User: What is the target, and where does the binder sit on it?

Expert: The target is CheX, a putative chemotaxis phosphatase from Pseudobacteroides, or possibly one domain of it. The site is mostly helical, with adjoining loops, and mixes nonpolar side chains with many acidic ones. All structures and changes in binding discussed here are computed, and none is confirmed by measurement.

User: The target sequence is: MRAEAKTSMTVLHHCFVEALCEAVEKMTGFCVCETSKDCEIKSTDISGAMILSGERNALFVVSVSRKTALNLISFMVGEDADHLSEEELSDGISELVNMAAGIAKIKLLDSDKKFNLSSPFAVTGDNIRITVKKHIERYEYTIGCEDVVLGIGIFYF

The starting minibinder is: GEREREIRREREEEMERFQEHTLLGKARREFYEKYGGELEKALRVAEYFEENPEEAEEFELARERPGLFRLLIRAIKRKLRREIEER

Predicted starting complex, target first:
């Protein structure tokens, strides 16, 4: 007999952080973990995102520099970074977000925090910034290792 | 230069070690095991799966994660093209 578990916002967001770490390892082989909040991504060139639909709607975003994207995707597909196209980088980051969101959803199946997932999408550019109005709740986390750094954003609308 | 080639070779070896345990690494090995005997034939098979992803049902990755399979097959295709060109 199983009761639905009550899940705090901290636990909910930690599930996404863990899920992204797992997705990175599963897809690329890089072992990553949450890093100090004092570290900030200095350049964001590719952001992958998904809409989370539930009692509250949220945007789940994973943001990386071009350097990090090249490392992640080259190890993901087994191709030299010099031979990767912009499309491959954005597609790879989109698929990484998709896997992370799926893992997080599975981690939360027995909780009172349930959601549905949109299709993933990506935004590319140079030094992308996501700007929201002050009343929009935003939560940010960083994961990484020596070779890669990924920013996580969760925005509630 | 010669140093750049050495660094590239070391990076490729590192990628191969990492891929031993990844979802895409497994699918990549399966592809080469089945189709990797002759470069031109392998390229045509990769091109076929890129254009007809529904015909790649033999690969677990293609069935469960078609977006990842597409990304992998494009990378395989490009690598095979370069290997043929560099012969």
């Amino acid at each position: 007999m199983r009761a639905e578990a009550k899940t705090s916002m901290t636990v909910l967001h930690h599930c996404f952080v863990e899920a992204l770490c797992e997705a990175v390892e599963k897809m690329t082989g890089f072992c990553v973990c949450e890093t100090s909040k004092d570290c900030e991504i200095k350049s964001t060139d590719i952001s992958g995102a998904m809409i989370l639909s539930g009692e509250r709607n949220a945007l789940f975003v994973v943001s990386v520099s071009r350097k990090t994207a090249l490392n992640l995707i080259s190890f993901m597909v087994g191709e030299d970074a010099d031979h990767l196209s912009e499309e491959e980088l954005s597609d790879g980051i989109s698929e990484l977000v998709n896997m992370a969101a799926g893992i997080a959803k599975i981690k939360l199946l027995d909780s009172d925090k349930k959601f549905n997932l949109s299709s993933p999408f990506a935004v590319t550019g140079d030094n992308i910034r996501i700007t929201v109005k002050k009343h929009i709740e935003r939560y940010e986390y960083t994961i990484g290792c020596e070779d890669v750094v990924l920013g996580i954003g969760i925005f509630y609308f | 230069g010669e140093r750049e080639r050495e660094i590239r070779r070391e990076r490729e070896e590192e990628m191969e070690r990492f891929q031993e345990h990844t979802l895409l690494g497994k699918a990549r090995r399966e592809f080469y095991e089945k189709y990797g005997g002759e470069l031109e034939k392998a390229l045509r098979v990769a091109e076929y799966f890129e254009e007809n992803p529904e015909e790649a049902e033999e690969f677990e990755l293609a069935r469960e994660r078609p977006g990842l399979f597409r990304l992998l097959i494009r990378a395989i295709k490009r690598k095979l093209r370069r290997e043929i060109e560099e012969r």

I'll name mutations in the binder, each variant built on the incumbent, the best design so far. What about glutamate 14 to leucine?

Expert: The contact partners I name belong to the target. Glu14, in the binder's helix 1, rests against Phe75. Predicted affinity rises, and this variant becomes the incumbent. Leucine keeps that contact, and a nonpolar side chain probably suits the aromatic ring better than a carboxylate does.

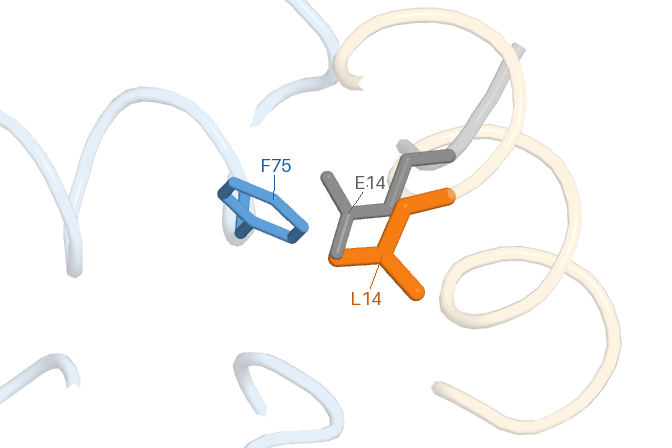
Glutamate 14 to leucine beside target Phe75, with the old side chain gray, the new one orange and the target blue. These views use one predicted model apiece and draw its polar contacts as dashes; some don't hold up in repeat predictions, and the text doesn't count them.

User: Glutamine 19 to asparagine, with leucine 71 to proline?

Expert: Gln19 hydrogen-bonds to the backbone of Phe75 and Met76, while Leu71, in helix 5, lies against Val77 and Glu88. Predicted affinity falls sharply, and no reliable pose emerges. Proline may disrupt the helix and asparagine may be too short, but their effects cannot be separated.

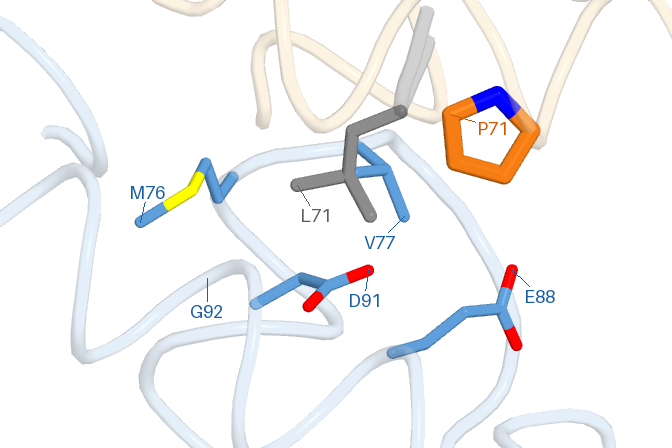
Leucine 71 to proline, laid onto the earlier pose near target Val77 and Glu88.

User: Phenylalanine 18 to leucine, leucine 23 to aspartate and arginine 74 to asparagine?

Expert: Phe18 touches Gly29, Phe30 and Phe75. Leu23, in helix 2, lies against Lys26 and makes a backbone hydrogen bond with it, and Arg74 pairs with Glu87. Predicted affinity falls. Leu18 keeps the same partners, Asp23 forms a salt bridge to Lys26, and Asn74 only grazes Glu88. The new bridge may not repay the lost interactions.

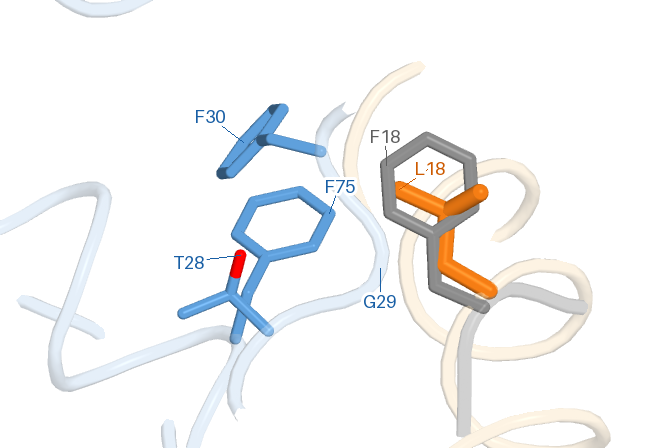
Phenylalanine 18 to leucine near target Gly29, Phe30 and Phe75.

User: Arginine 11 to serine, methionine 15 to isoleucine and tyrosine 48 to glutamate?

Expert: Arg11 hydrogen-bonds to Asn71 and leans on Phe75, Met15 touches Ser74, Phe75 and Gly78, and Tyr48, in helix 3, has no lasting target contact. Predicted affinity rises, so all three carry forward. Ser11 brushes Asp80, Ile15 keeps Phe75 and Gly78, and Glu48 stays clear. The binder's Arg78 trades its hydrogen bond to His83 for a salt bridge to Glu79, while its Arg74 releases Glu87. These contacts do not single out a cause.

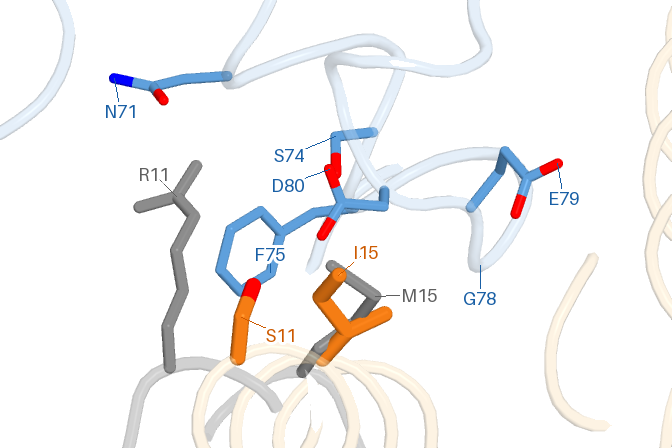
Methionine 15 to isoleucine and arginine 11 to serine near target Asn71, Phe75, Gly78 and Asp80.

User: Leucine 23 to methionine, with leucine 71 to methionine?

Expert: Leu23 has its backbone bond to Lys26, and Leu71 now lies against Glu88 and Asp91. Predicted affinity is about level, so the incumbent stays. Met23 keeps the bond and reaches Met99, while Met71 meets Val77, Asp91 and Gly92. Both swaps preserve a flexible nonpolar side chain, which may explain the tolerance.

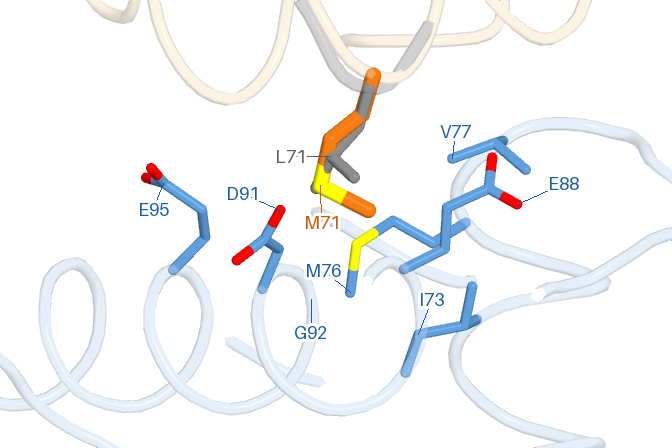
Leucine 71 to methionine near target Val77, Asp91 and Gly92.

User: Leucine 71 to lysine, with leucine 72 to tryptophan?

Expert: Leu71 contacts Glu88 and Asp91, and Leu72 just reaches Val77. Predicted affinity falls steeply, leaving the binder's placement uncertain. Despite the nearby acids, lysine may replace the packing poorly, or tryptophan may be too bulky.

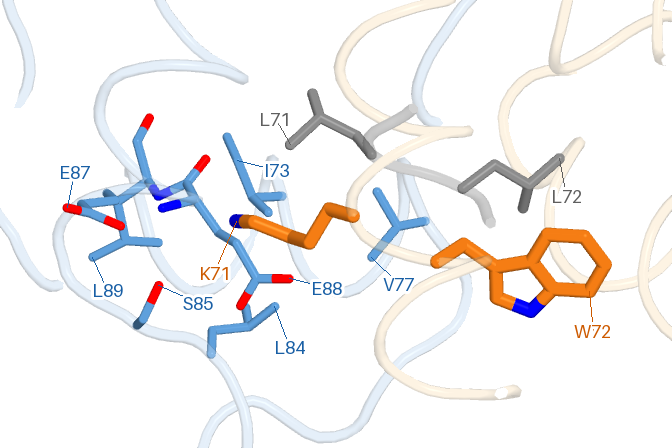
Leucine 71 to lysine and leucine 72 to tryptophan, laid onto the earlier pose near target Val77 and Glu88.

User: Leucine 72 to valine alone?

Expert: Leu72 has only that faint contact with Val77. Predicted affinity falls a long way. Val72 has no persistent target contact, and the binder's Leu24 loses Val77, although its Lys79 gains a hydrogen bond to the Gly78 backbone. Leucine's shape may support the surrounding packing more than its own contact suggests.

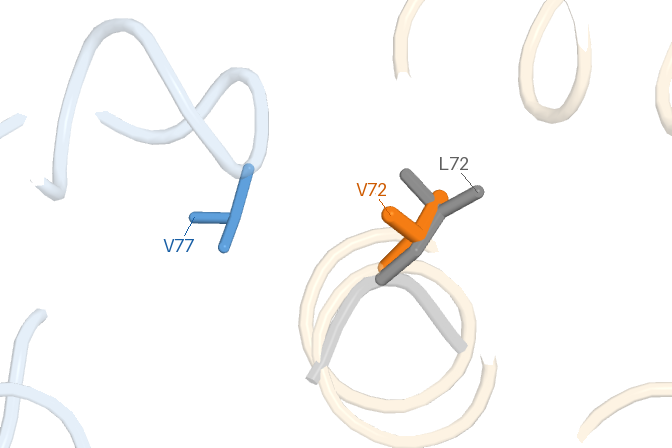
Leucine 72 to valine beside target Val77.

User: Arginine 8 to glutamine, leucine 71 to threonine and leucine 72 to isoleucine?

Expert: Arg8 skims Asp80, Leu71 meets Glu88 and Asp91, and Leu72 grazes Val77. There is a large fall in predicted affinity, with no dependable pose. Threonine and isoleucine branch close to the backbone and favor helices less than leucine, which might unsettle helix 5.

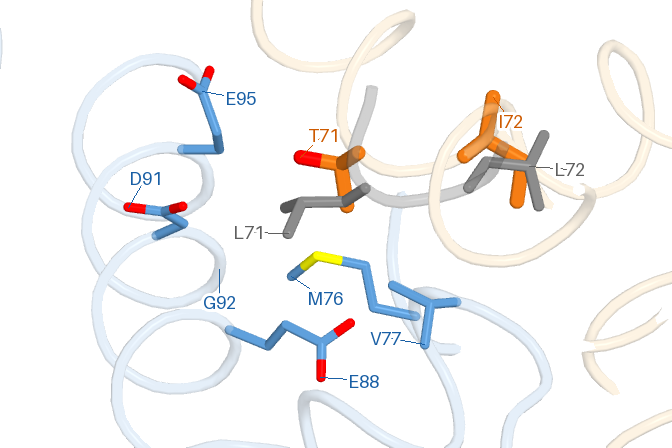
Leucine 71 to threonine and leucine 72 to isoleucine near target Val77, Glu88 and Asp91.

User: Arginine 82 to glutamine?

Expert: Arg82, in helix 5, forms a salt bridge with Glu79 and both hydrogen-bonds to and rests on His83. Predicted affinity falls heavily, and the binder cannot be placed with confidence. Shorter, neutral glutamine cannot make the salt bridge, which suggests that this arginine is an anchor.

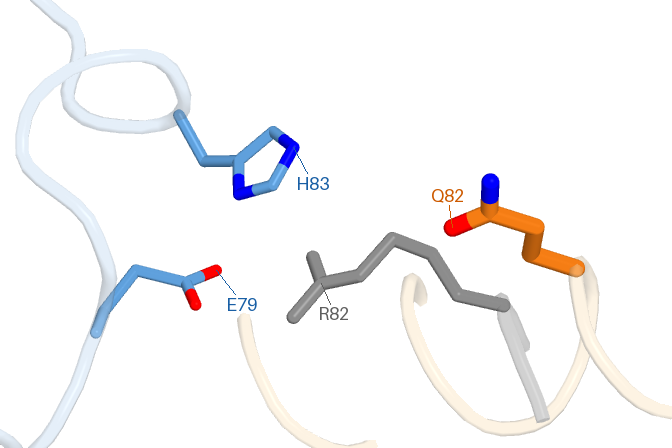
Arginine 82 to glutamine, laid onto the earlier pose near target Glu79 and His83.

User: Leucine 23 to methionine by itself?

Expert: Leu23 bonds to Lys26 through its backbone. Predicted affinity is essentially unchanged, and the incumbent remains. Met23 keeps the bond and adds Met99, while the binder's Leu72 settles against Val77. Extra contacts need not bring a predicted gain.

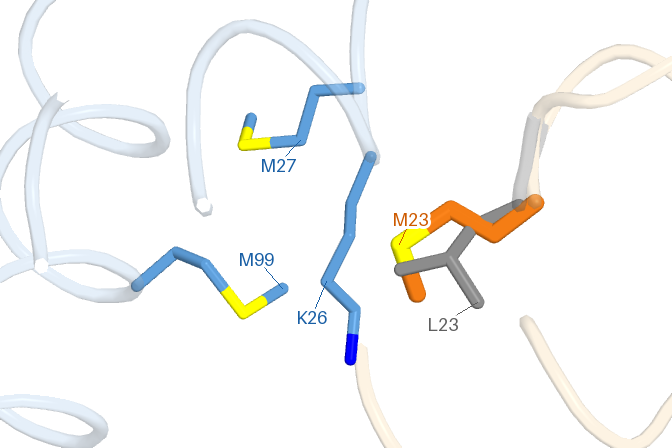
Leucine 23 to methionine near target Lys26 and Met99.

User: Isoleucine 15 to valine, with phenylalanine 18 to leucine?

Expert: Ile15 touches Phe75 and Gly78, and Phe18 touches Gly29, Phe30 and Phe75. Predicted affinity falls. The binder adopts a different pose, with Val15 on Ile103 and Ile106, and Leu18 on those residues plus Met99 and Gly102. Shrinking both side chains may loosen the original fit around Phe75.

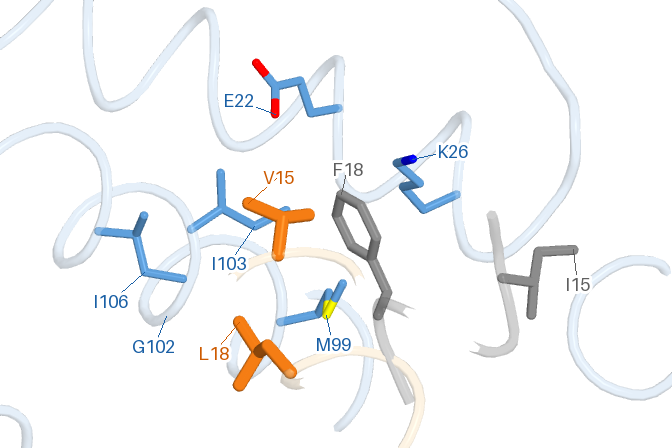
Phenylalanine 18 to leucine and isoleucine 15 to valine, with the old binder laid onto the new pose near target Met99, Ile103 and Ile106.

User: Phenylalanine 18 to lysine, with glutamine 19 to methionine?

Expert: Phe18 sits against Gly29, Phe30 and Phe75, and Gln19 hydrogen-bonds to the backbone of Phe75 and Met76. Predicted affinity rises, making this the incumbent. Lys18 keeps the same partners, presumably through its hydrocarbon stem. Met19 rests on Val77 and Gly78, and the binder's Leu72 also engages Val77. Nonpolar packing may outweigh the lost hydrogen bonding, though neither mutation can take sole credit.

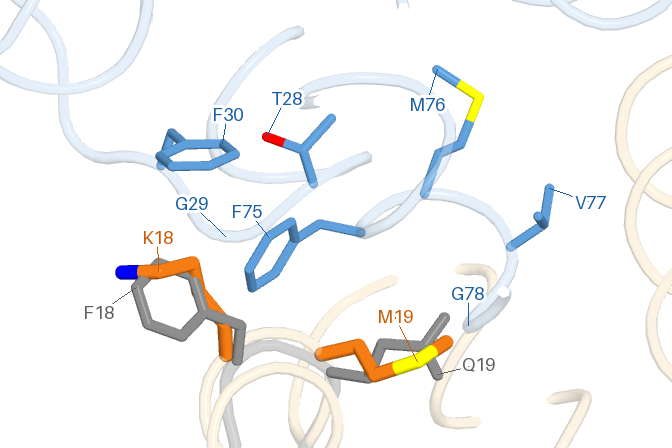
Phenylalanine 18 to lysine and glutamine 19 to methionine near target Phe30, Phe75, Val77 and Gly78.

User: Leucine 23 to alanine, with arginine 70 to methionine?

Expert: Leu23 has the backbone bond to Lys26, while Arg70, in helix 5, makes no stable target contact. Predicted affinity falls markedly, and the pose becomes unreliable. Alanine could still form that bond, so the old contacts do not explain the result.

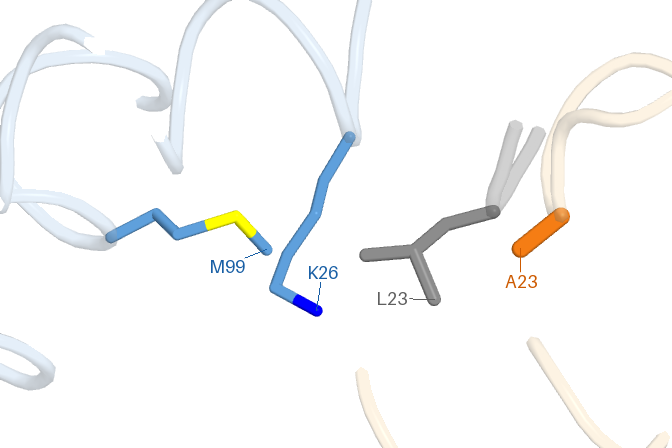
Leucine 23 to alanine near target Lys26 and Met99.

User: Glycine 67 to histidine, leucine 71 to histidine and arginine 82 to leucine?

Expert: Gly67 lightly meets Glu95, Leu71 contacts Glu88 and Asp91, and Arg82 holds Glu79 and His83. Predicted affinity falls far, with no trustworthy pose. Losing the arginine could suffice, given the glutamine result, and the histidines may also crowd the interface.

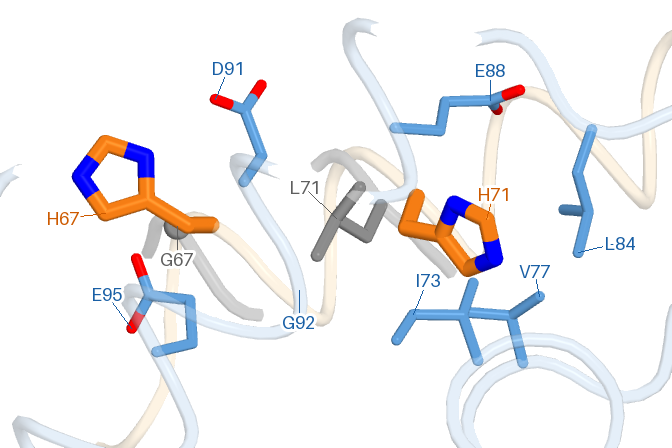
Leucine 71 to histidine and glycine 67 to histidine, laid onto the earlier pose near target Glu88, Asp91 and Glu95.

User: Lysine 18 to isoleucine, arginine 65 to glutamate and leucine 72 to isoleucine?

Expert: Lys18 touches Gly29, Phe30 and Phe75, Arg65 reaches Met99 from a loop, and Leu72 rests on Val77. The fall in predicted affinity is large. Ile18 loses Phe30, Glu65 keeps Met99 but puts negative charge near Glu95, and Ile72 keeps Val77. The binder's Leu24 and Leu71 lose Val77 and Glu88 respectively. Repulsion and disturbed packing may both contribute.

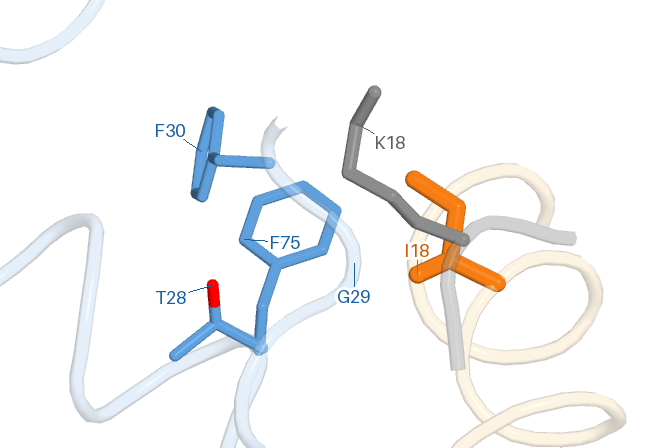
Lysine 18 to isoleucine near target Gly29, Phe30 and Phe75.

User: Arginine 82 to lysine?

Expert: Arg82 pairs with Glu79 and lies against His83. Predicted affinity falls, though less than with glutamine. Lys82 holds no lasting target contact, while the binder's Arg70 gains a salt bridge to Asp91. Charge alone seems insufficient, so arginine's reach and flat guanidinium group probably matter.

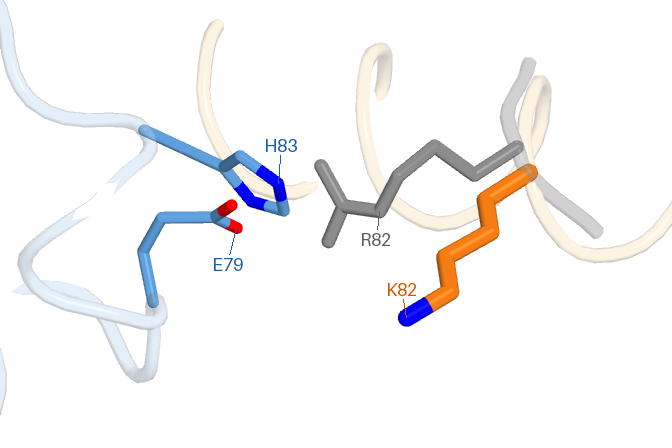
Arginine 82 to lysine near target Glu79 and His83.

User: Which design is best overall, and what does this target want?

Expert: The best is the incumbent carrying Ser11, Leu14, Ile15, Lys18, Met19 and Glu48. Its predicted affinity is far above that of the start, and its interface is modelled confidently.

Its sequence is: GEREREIRRESEELIERKMEHTLLGKARREFYEKYGGELEKALRVAEEFEENPEEAEEFELARERPGLFRLLIRAIKRKLRREIEER

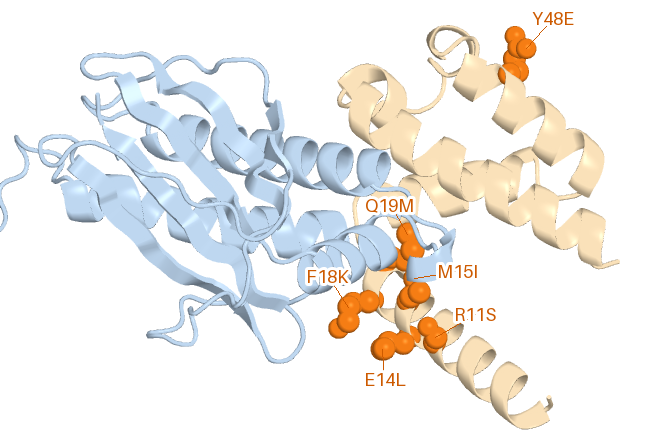
The final complex, with the target pale blue, the binder pale orange and side chains that differ from the start as orange spheres.

The predictions favor covering the target's Phe75 and Val77 with hydrocarbon. On the binder, that means Leu14, Ile15 and the stem of Lys18 around Phe75, with Met19, Leu24, Leu72 and Ala75 around Val77. Only leucine 14 has a predicted gain of its own. The binder's Thr22 and Leu68 meet the target's Met27, and binder positions 23 and 71 accept leucine or methionine.

At the target's acidic Glu79 and Glu88, the predictions favor the binder's arginines: Arg78 pairs with both, and Arg82 with Glu79. The clearest things to avoid are replacing Arg82, even with lysine, and shortening Leu72 to valine. Evidence from combined mutations also argues, less firmly, against proline or polar residues at binder position 71, shrinking positions 15 and 18 together, and placing an acid near the target's Glu95.